Designing a minibinder for a putative CheW protein

The target is a putative CheW protein from an unclassified Anaeromyxobacter.

Target sequence: MSAKETRAADPAATDEGSEAILRERARELALAREEERADVRVILPFEVAGDRYAVEVVRVHQVLDASRVHPLLGAPRGVIGAIVGRTRPVPVLDLRSLLGLEGGGLSDLQRVVVVDDEGDLFGLAVERVGRRVEVPLSDLRAPEAGPFAWVTPDRCAVLDPSRLGAARERS

Starting binder sequence: MSEEEREELKRSLRSMVKIFKRAMKRFGEDKMNPEGLESLSRFIREFLDEEEVEELIREFLEQ

The predicted pose of the binder on its target:
């Protein structure tokens, strides 16, 4: 005799109630996932020249060790050389030069973030790569200038790969 | 290497040349210096035969 819970207990409805609860819970989770996907950006943060940058994860093809870079002496300004990824060579760009920063030599660069710009793969040589981060779209701010898509609240500049490897400049 | 893999390799090397040209244009350089061209040619030669290398370099020089 459990008089304590008799009013709330409905043993005969348990199986049907459980299915309805699970169905509603699943619907709620699907809606939350869809809304979260629409309202966030997932970025891969990294560091170069003492500052924090990022690129959207959907644009990232691969992350490689910078020790694999083959320097090309006399390469165009802004180009360090090339790296052979999984099956093919990828040019590696010097983000410091592209941003007008002064930096050290290749010894400071530890990783290459290979990005995809409409089928053109190129690598960004960086000092450190962090863990991916979800950022609410409402938190992203427009950059003042440069090859960036956004700036995060904690002052991380999110690069637009199309502005790094493109022939035309944006003012 | 299969024919399909070789065509993909050629496509990758053309894309790399395209990006090199974009970098030159971004910094106002209208041609690559001779040392840079030699380095690029040497790198490409690791993947392609002489005729393929000459073709790709010709495409690069034509802008």
């Amino acid at each position: 005799m459990s008089a304590k819970e008799t009013r709330a207990a409905d043993p005969a409805a348990t199986d049907e109630g459980s299915e309805a609860i699970l169905r509603e819970r699943a619907r709620e989770l699907a809606l939350a996932r869809e809304e979260e996907r629409a309202d966030v950006r997932v970025i891969l943060p990294f560091e170069v020249a003492g500052d924090r940058y990022a690129v959207e994860v959907v644009r990232v093809h691969q992350v490689l060790d910078a020790s694999r870079v083959h320097p090309l002496l006399g390469a165009p300004r802004g180009v360090i050389g090339a790296i052979v990824g999984r099956t093919r060579p990828v040019p590696v760009l010097d983000l410091r030069s592209l941003l007008g920063l002064e930096g050290g030599g290749l010894s400071d660069l530890q990783r290459v973030v290979v990005v995809d710009d409409e089928g053109d793969l190129f690598g960004l040589a960086v000092e450190r790569v962090g863990r991916r981060v979800e950022v609410p779209l409402s938190d992203l701010r427009a950059p003042e200038a440069g090859p960036f898509a956004w700036v995060t609240p904690d002052r991380c500049a999110v690069l637009d790969p199309s502005r790094l490897g493109a022939a035309r400049e944006r003012s | 290497m299969s024919e399909e893999e070789r065509e993909e390799l050629k496509r990758s090397l053309r894309s790399m040349v395209k990006i090199f040209k974009r970098a030159m244009k971004r910094f106002g350089e209208d041609k690559m210096n001779p040392e840079g061209l030699e380095s690029l040619s040497r790198f490409i030669r690791e993947f392609l035969d002489e005729e393929e290398v000459e073709e790709l370099i010709r495409e690069f020089l034509e802008q």

All structures and binding effects described here are computed, and none has been tested by experiment.

Design 1. What does p.Ser12Asp do in the binder's first helix? Prediction: It weakens binding, so the starting design remains the reference. Ser12 lies against target Arg88. Aspartate keeps that contact, adds a salt bridge and reaches target Pro89, while binder Asn33 gains a hydrogen bond to the target's Gly74 backbone. These gains do not explain the result; perhaps stripping water from the carboxylate costs more than the ion pair returns.

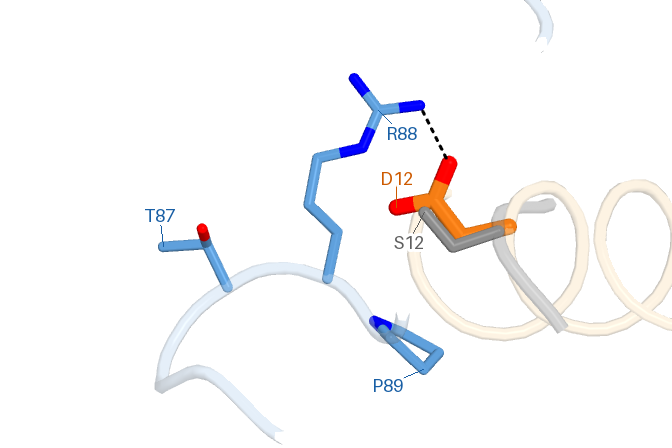
The p.Ser12Asp mutation beside target Thr87, Arg88 and Pro89, with the old side chain gray, the new one orange and target residues blue. The close-ups each come from a single predicted structure, whose polar contacts are dashed; a bond that most other predictions lack is treated as absent in the text.

Design 2. How does p.Glu54Gln, in the third helix, compare? Prediction: Binding is essentially unchanged, and the reference stands. Neither side chain makes lasting contact with the target, which probably makes this charge dispensable.

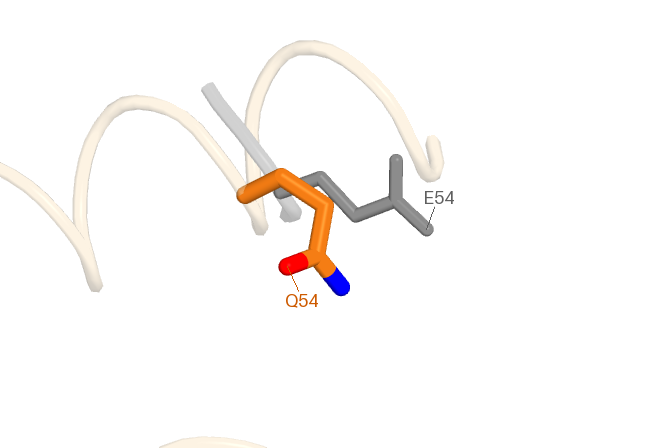
The p.Glu54Gln mutation, with no target residue near enough to draw.

Design 3. What happens with p.Glu35Gln in the second helix? Prediction: The modelled interaction stays about the same, and the mutation is dropped. Glutamate and glutamine both rest on target Leu73. Removing the charge while keeping the shape evidently offers this leucine little.

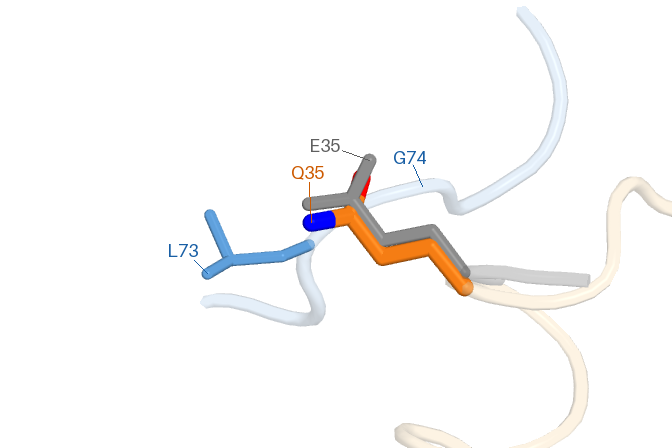
The p.Glu35Gln mutation near target Leu73 and Gly74.

Design 4. Does shortening a third-helix side chain with p.Glu50Asp matter? Prediction: The calculation has no real preference, so the reference is kept. Neither acid engages the target. Binder Asn33 again bonds to the target's Gly74 backbone, without evident benefit.

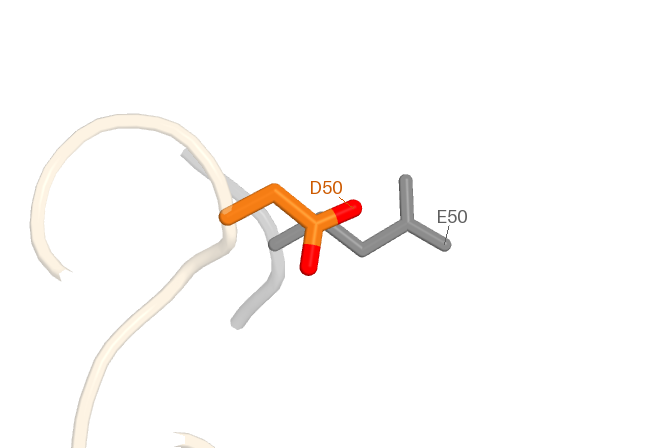
The p.Glu50Asp mutation, with no target residue within drawing range.

Design 5. What follows from p.Lys25Pro in the first helix? Prediction: The modelled interaction gets much weaker, and the mutation is discarded. Lysine only grazes target Ala167, and proline has no stable contact. So small a loss suggests another cause: proline lacks a backbone amide hydrogen and may distort a helix that carries much of the interface.

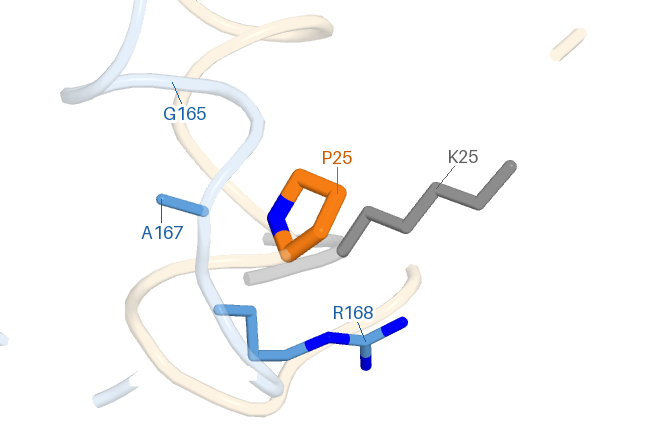
The p.Lys25Pro mutation near target Gly165, Ala167 and Arg168.

Design 6. Where does p.Phe47Leu, in the second helix, leave us? Prediction: It is disfavored by the calculation, and the reference holds. Phenylalanine sits against Val84 on a target strand, whereas leucine meets target Pro89 instead. Both are hydrophobic, but the larger ring probably covers this patch more fully.

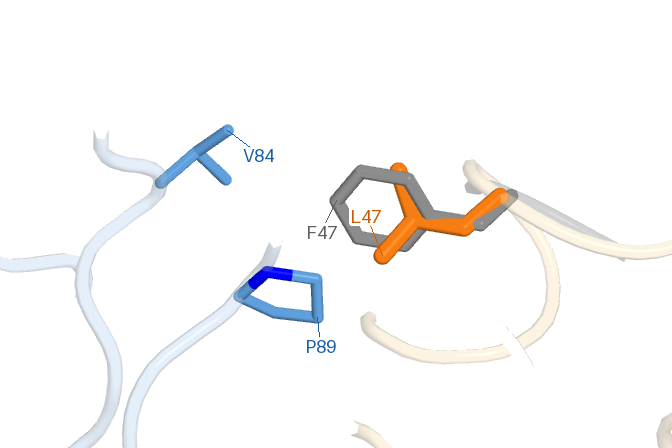
The p.Phe47Leu mutation beside target Val84 and Pro89.

Design 7. How does the second helix respond to p.Glu35Met? Prediction: Binding strengthens, and this design becomes the reference. Like glutamate, methionine contacts target Leu73, but its nonpolar chain plausibly suits leucine better than either glutamate or glutamine does. The binder's loop also gains hydrogen bonds to the target backbone, Glu29 with Arg77 and Asn33 with Gly74, which may contribute.

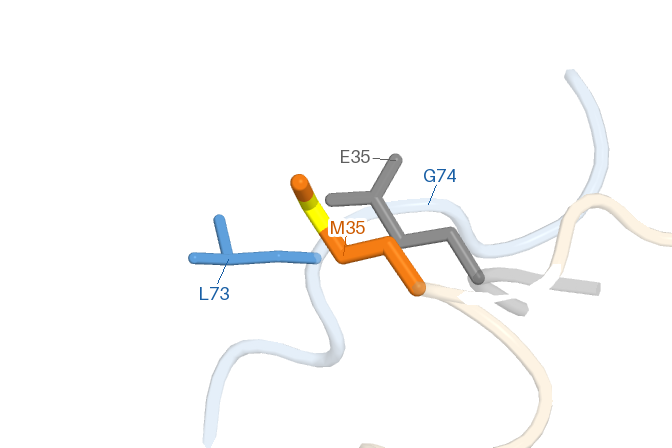
The p.Glu35Met mutation near target Leu73 and Gly74.

Design 8. With Met35 in place, what does p.Ser12Asp do? Prediction: Binding weakens sharply, so Ser12 stays. Aspartate again turns serine's contact with target Arg88 into a salt bridge and touches target Pro89. Elsewhere, binder Lys25 meets target Glu169, while binder Met32 leaves target Ala75. These shifts do not clearly account for so large a drop.

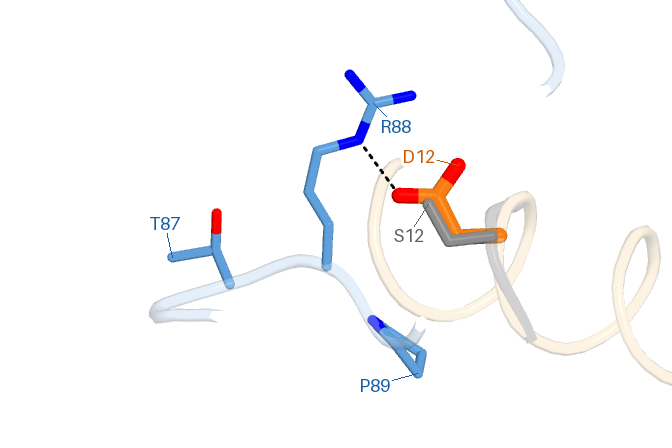
The p.Ser12Asp mutation beside target Thr87, Arg88 and Pro89.

Design 9. What comes of p.Ile19Val + p.Glu29Tyr, in the first helix and the following loop? Prediction: The pair is strongly disfavored, and neither mutation is kept. Ile19 contacts target Pro91, Leu93 and Phe122; the shorter valine retains only Pro91. Tyr29 preserves the backbone hydrogen bond to target Arg77 and leans on that residue and Pro76, while binder Met32 loses target Ala75. Thinner hydrophobic packing or a crowded loop could be responsible, but this design cannot separate them.

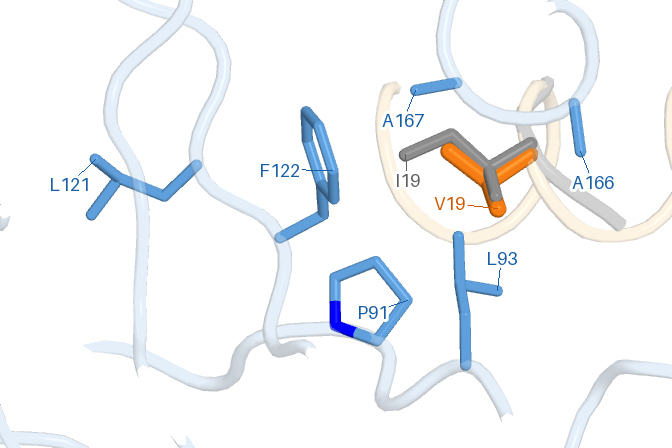
The p.Ile19Val mutation near target Pro91, Leu93 and Phe122.

Design 10. And p.Ala23Val + p.Met35Gln, in the first and second helices respectively? Prediction: The modelled interaction gets stronger, and both mutations enter the reference. Ala23 only brushes target Pro76, Arg77 and Val79, whereas valine nestles against Gly78, Val79, Leu93 and Ala166. Gln35 keeps target Leu73 and adds Gly74. Among other shifts, binder Arg22 gains a salt bridge to target Asp120, and binder Phe20 loses target Pro76. Valine plausibly fills a hydrophobic hollow, though it is never tested alone and the credit belongs to the pair.

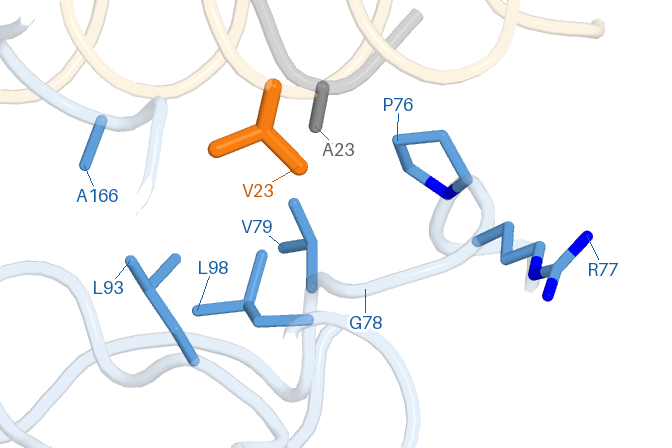
The p.Ala23Val mutation among target Gly78, Val79, Leu93 and Ala166.

Design 11. What is the effect of p.Phe20Ile in the first helix? Prediction: It is favored by the calculation and joins the reference. Isoleucine keeps the ring's contacts with target Val79 and Pro91. Binder Met16 gains target Val90, while binder Leu40 loses target Leu72. A smaller hydrophobic side chain may let the helix settle more closely against the target's strand.

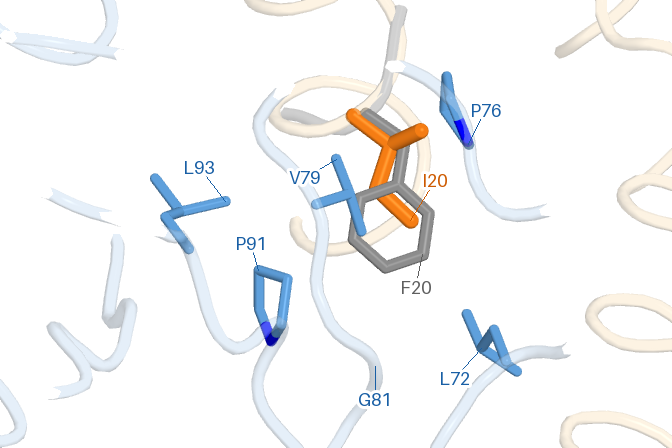
The p.Phe20Ile mutation near target Leu72, Val79 and Pro91.

Design 12. One helical turn earlier, what does p.Met16Gln bring? Prediction: Binding becomes far weaker, so Met16 is retained. Methionine covers target Val90 and Pro91, but glutamine holds only Pro91. Its polar amide is probably ill suited to this nonpolar surface, and a new salt bridge from binder Glu8 to target Arg88 does not compensate.

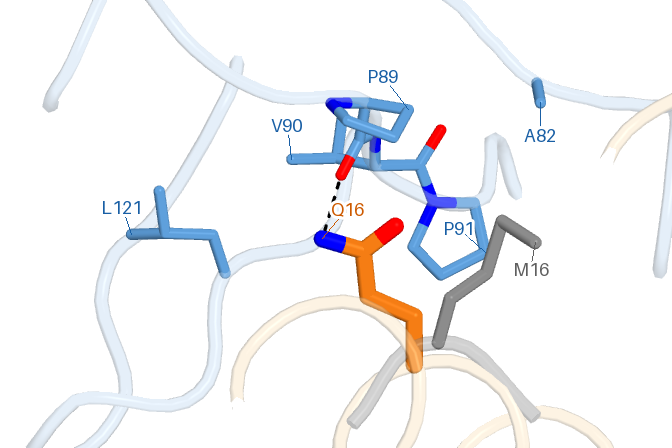
The p.Met16Gln mutation beside target Pro89, Val90 and Pro91.

Design 13. How does p.Ser12Asp + p.Asn33Pro, in the first helix and the loop, fare? Prediction: It weakens binding and leaves the reference in place. Asp12 once more adds a salt bridge to the contact with target Arg88. Pro33 loses asparagine's hydrogen bond to the target's Gly74 backbone and only skims that residue. Aspartate is disfavored alone in earlier backgrounds, so proline's share is uncertain.

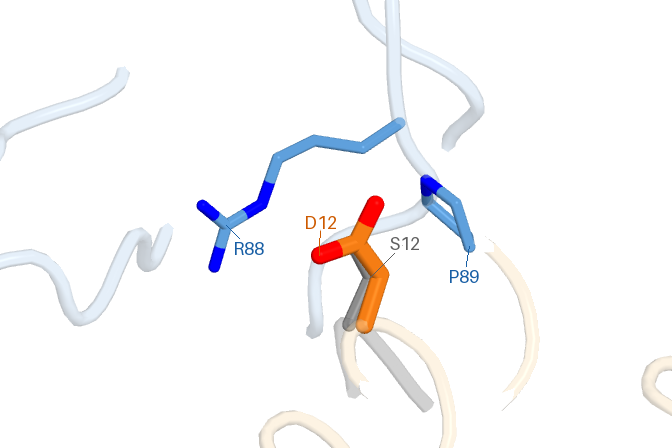
The p.Ser12Asp mutation beside target Arg88 and Pro89.

Design 14. What does p.Ile19Val do by itself? Prediction: Binding hardly changes, and the reference keeps Ile19. Here valine preserves isoleucine's contacts with target Pro91 and Phe122 and adds Asp120, so either branched residue seems adequate. That casts suspicion on Tyr29 in design 9, although neighboring binder positions 20 and 23 have since changed.

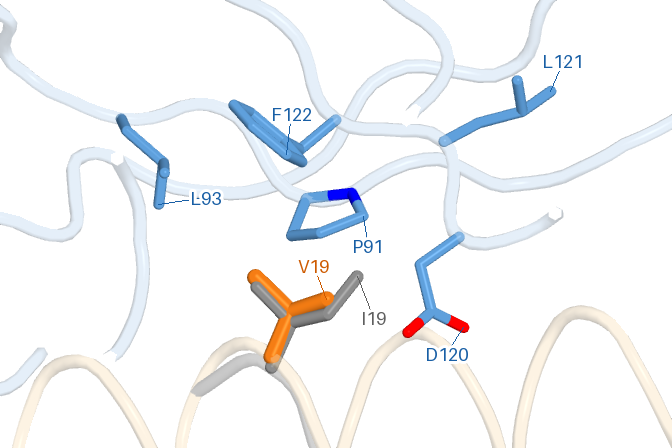
The p.Ile19Val mutation near target Pro91, Asp120 and Phe122.

Design 15. What about reversing a second-helix charge with p.Arg42Glu? Prediction: The modelled interaction is much as before, and the mutation is not adopted. Neither residue has a persistent target contact. New contacts elsewhere, including a salt bridge from binder Glu8 to target Arg88, bring no clear gain.

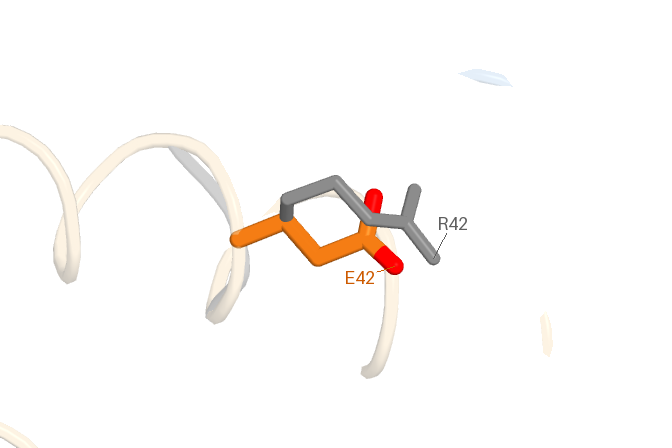
The p.Arg42Glu mutation, with no target residue close enough to show.

Design 16. What results from p.Ile19Val + p.Glu51Asp, in the first and third helices? Prediction: The calculation finds little difference, and the reference stands. Valine again keeps target Pro91 and Phe122 and adds Asp120, while neither acid at binder position 51 engages the target.

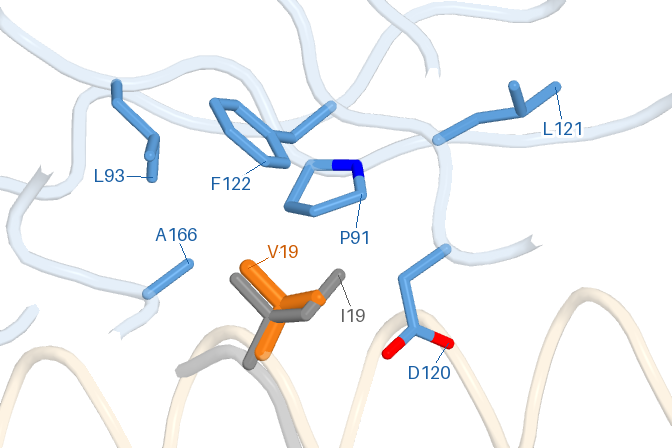
The p.Ile19Val mutation near target Pro91, Asp120 and Phe122.

The best overall is design 11, which differs from the start by p.Phe20Ile + p.Ala23Val + p.Glu35Gln. It is predicted to bind much more strongly, with a confidently modelled interface.

Final binder sequence: MSEEEREELKRSLRSMVKIIKRVMKRFGEDKMNPQGLESLSRFIREFLDEEEVEELIREFLEQ

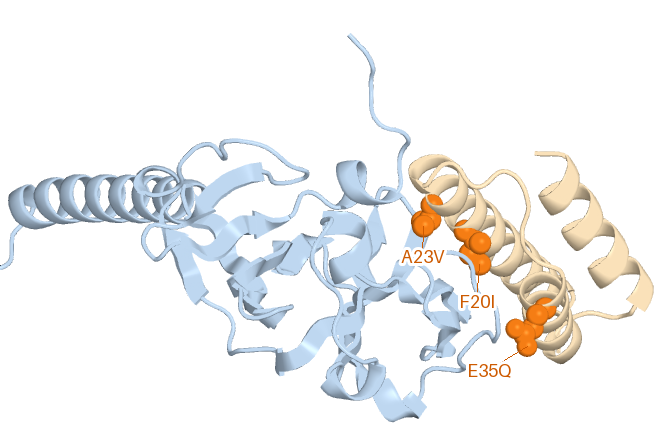
The final complex, with the target pale blue, the binder pale orange and side chains that differ from the start shown as orange spheres.

What does this target want from a binder? The predictions favor a well-fitted hydrophobic face on the first helix: methionine at 16, isoleucine or valine at 19, isoleucine at 20 and probably valine at 23. Together these cover target Val79, Val90, Pro91, Leu93 and Phe122. On the second helix, they favor phenylalanine over leucine at 47, against target Val84. Beside target Leu73, methionine at 35 helps on its own, and glutamine serves in combination with Val23.

The model also relies on binder positions never varied. Leu9, Leu13 and Phe43 meet target Pro89, Phe27 meets target Leu98, and Ser15 and Arg22 bond to target Asp120. Binder Glu29 and Asn33 add hydrogen bonds to the target's loop backbone.

The predictions argue against aspartate at binder position 12 despite its salt bridge, glutamine at 16 and proline at 25, with less certain warnings about Tyr29 and Pro33. The substitutions tried at 42, 50, 51 and 54 make little computed difference.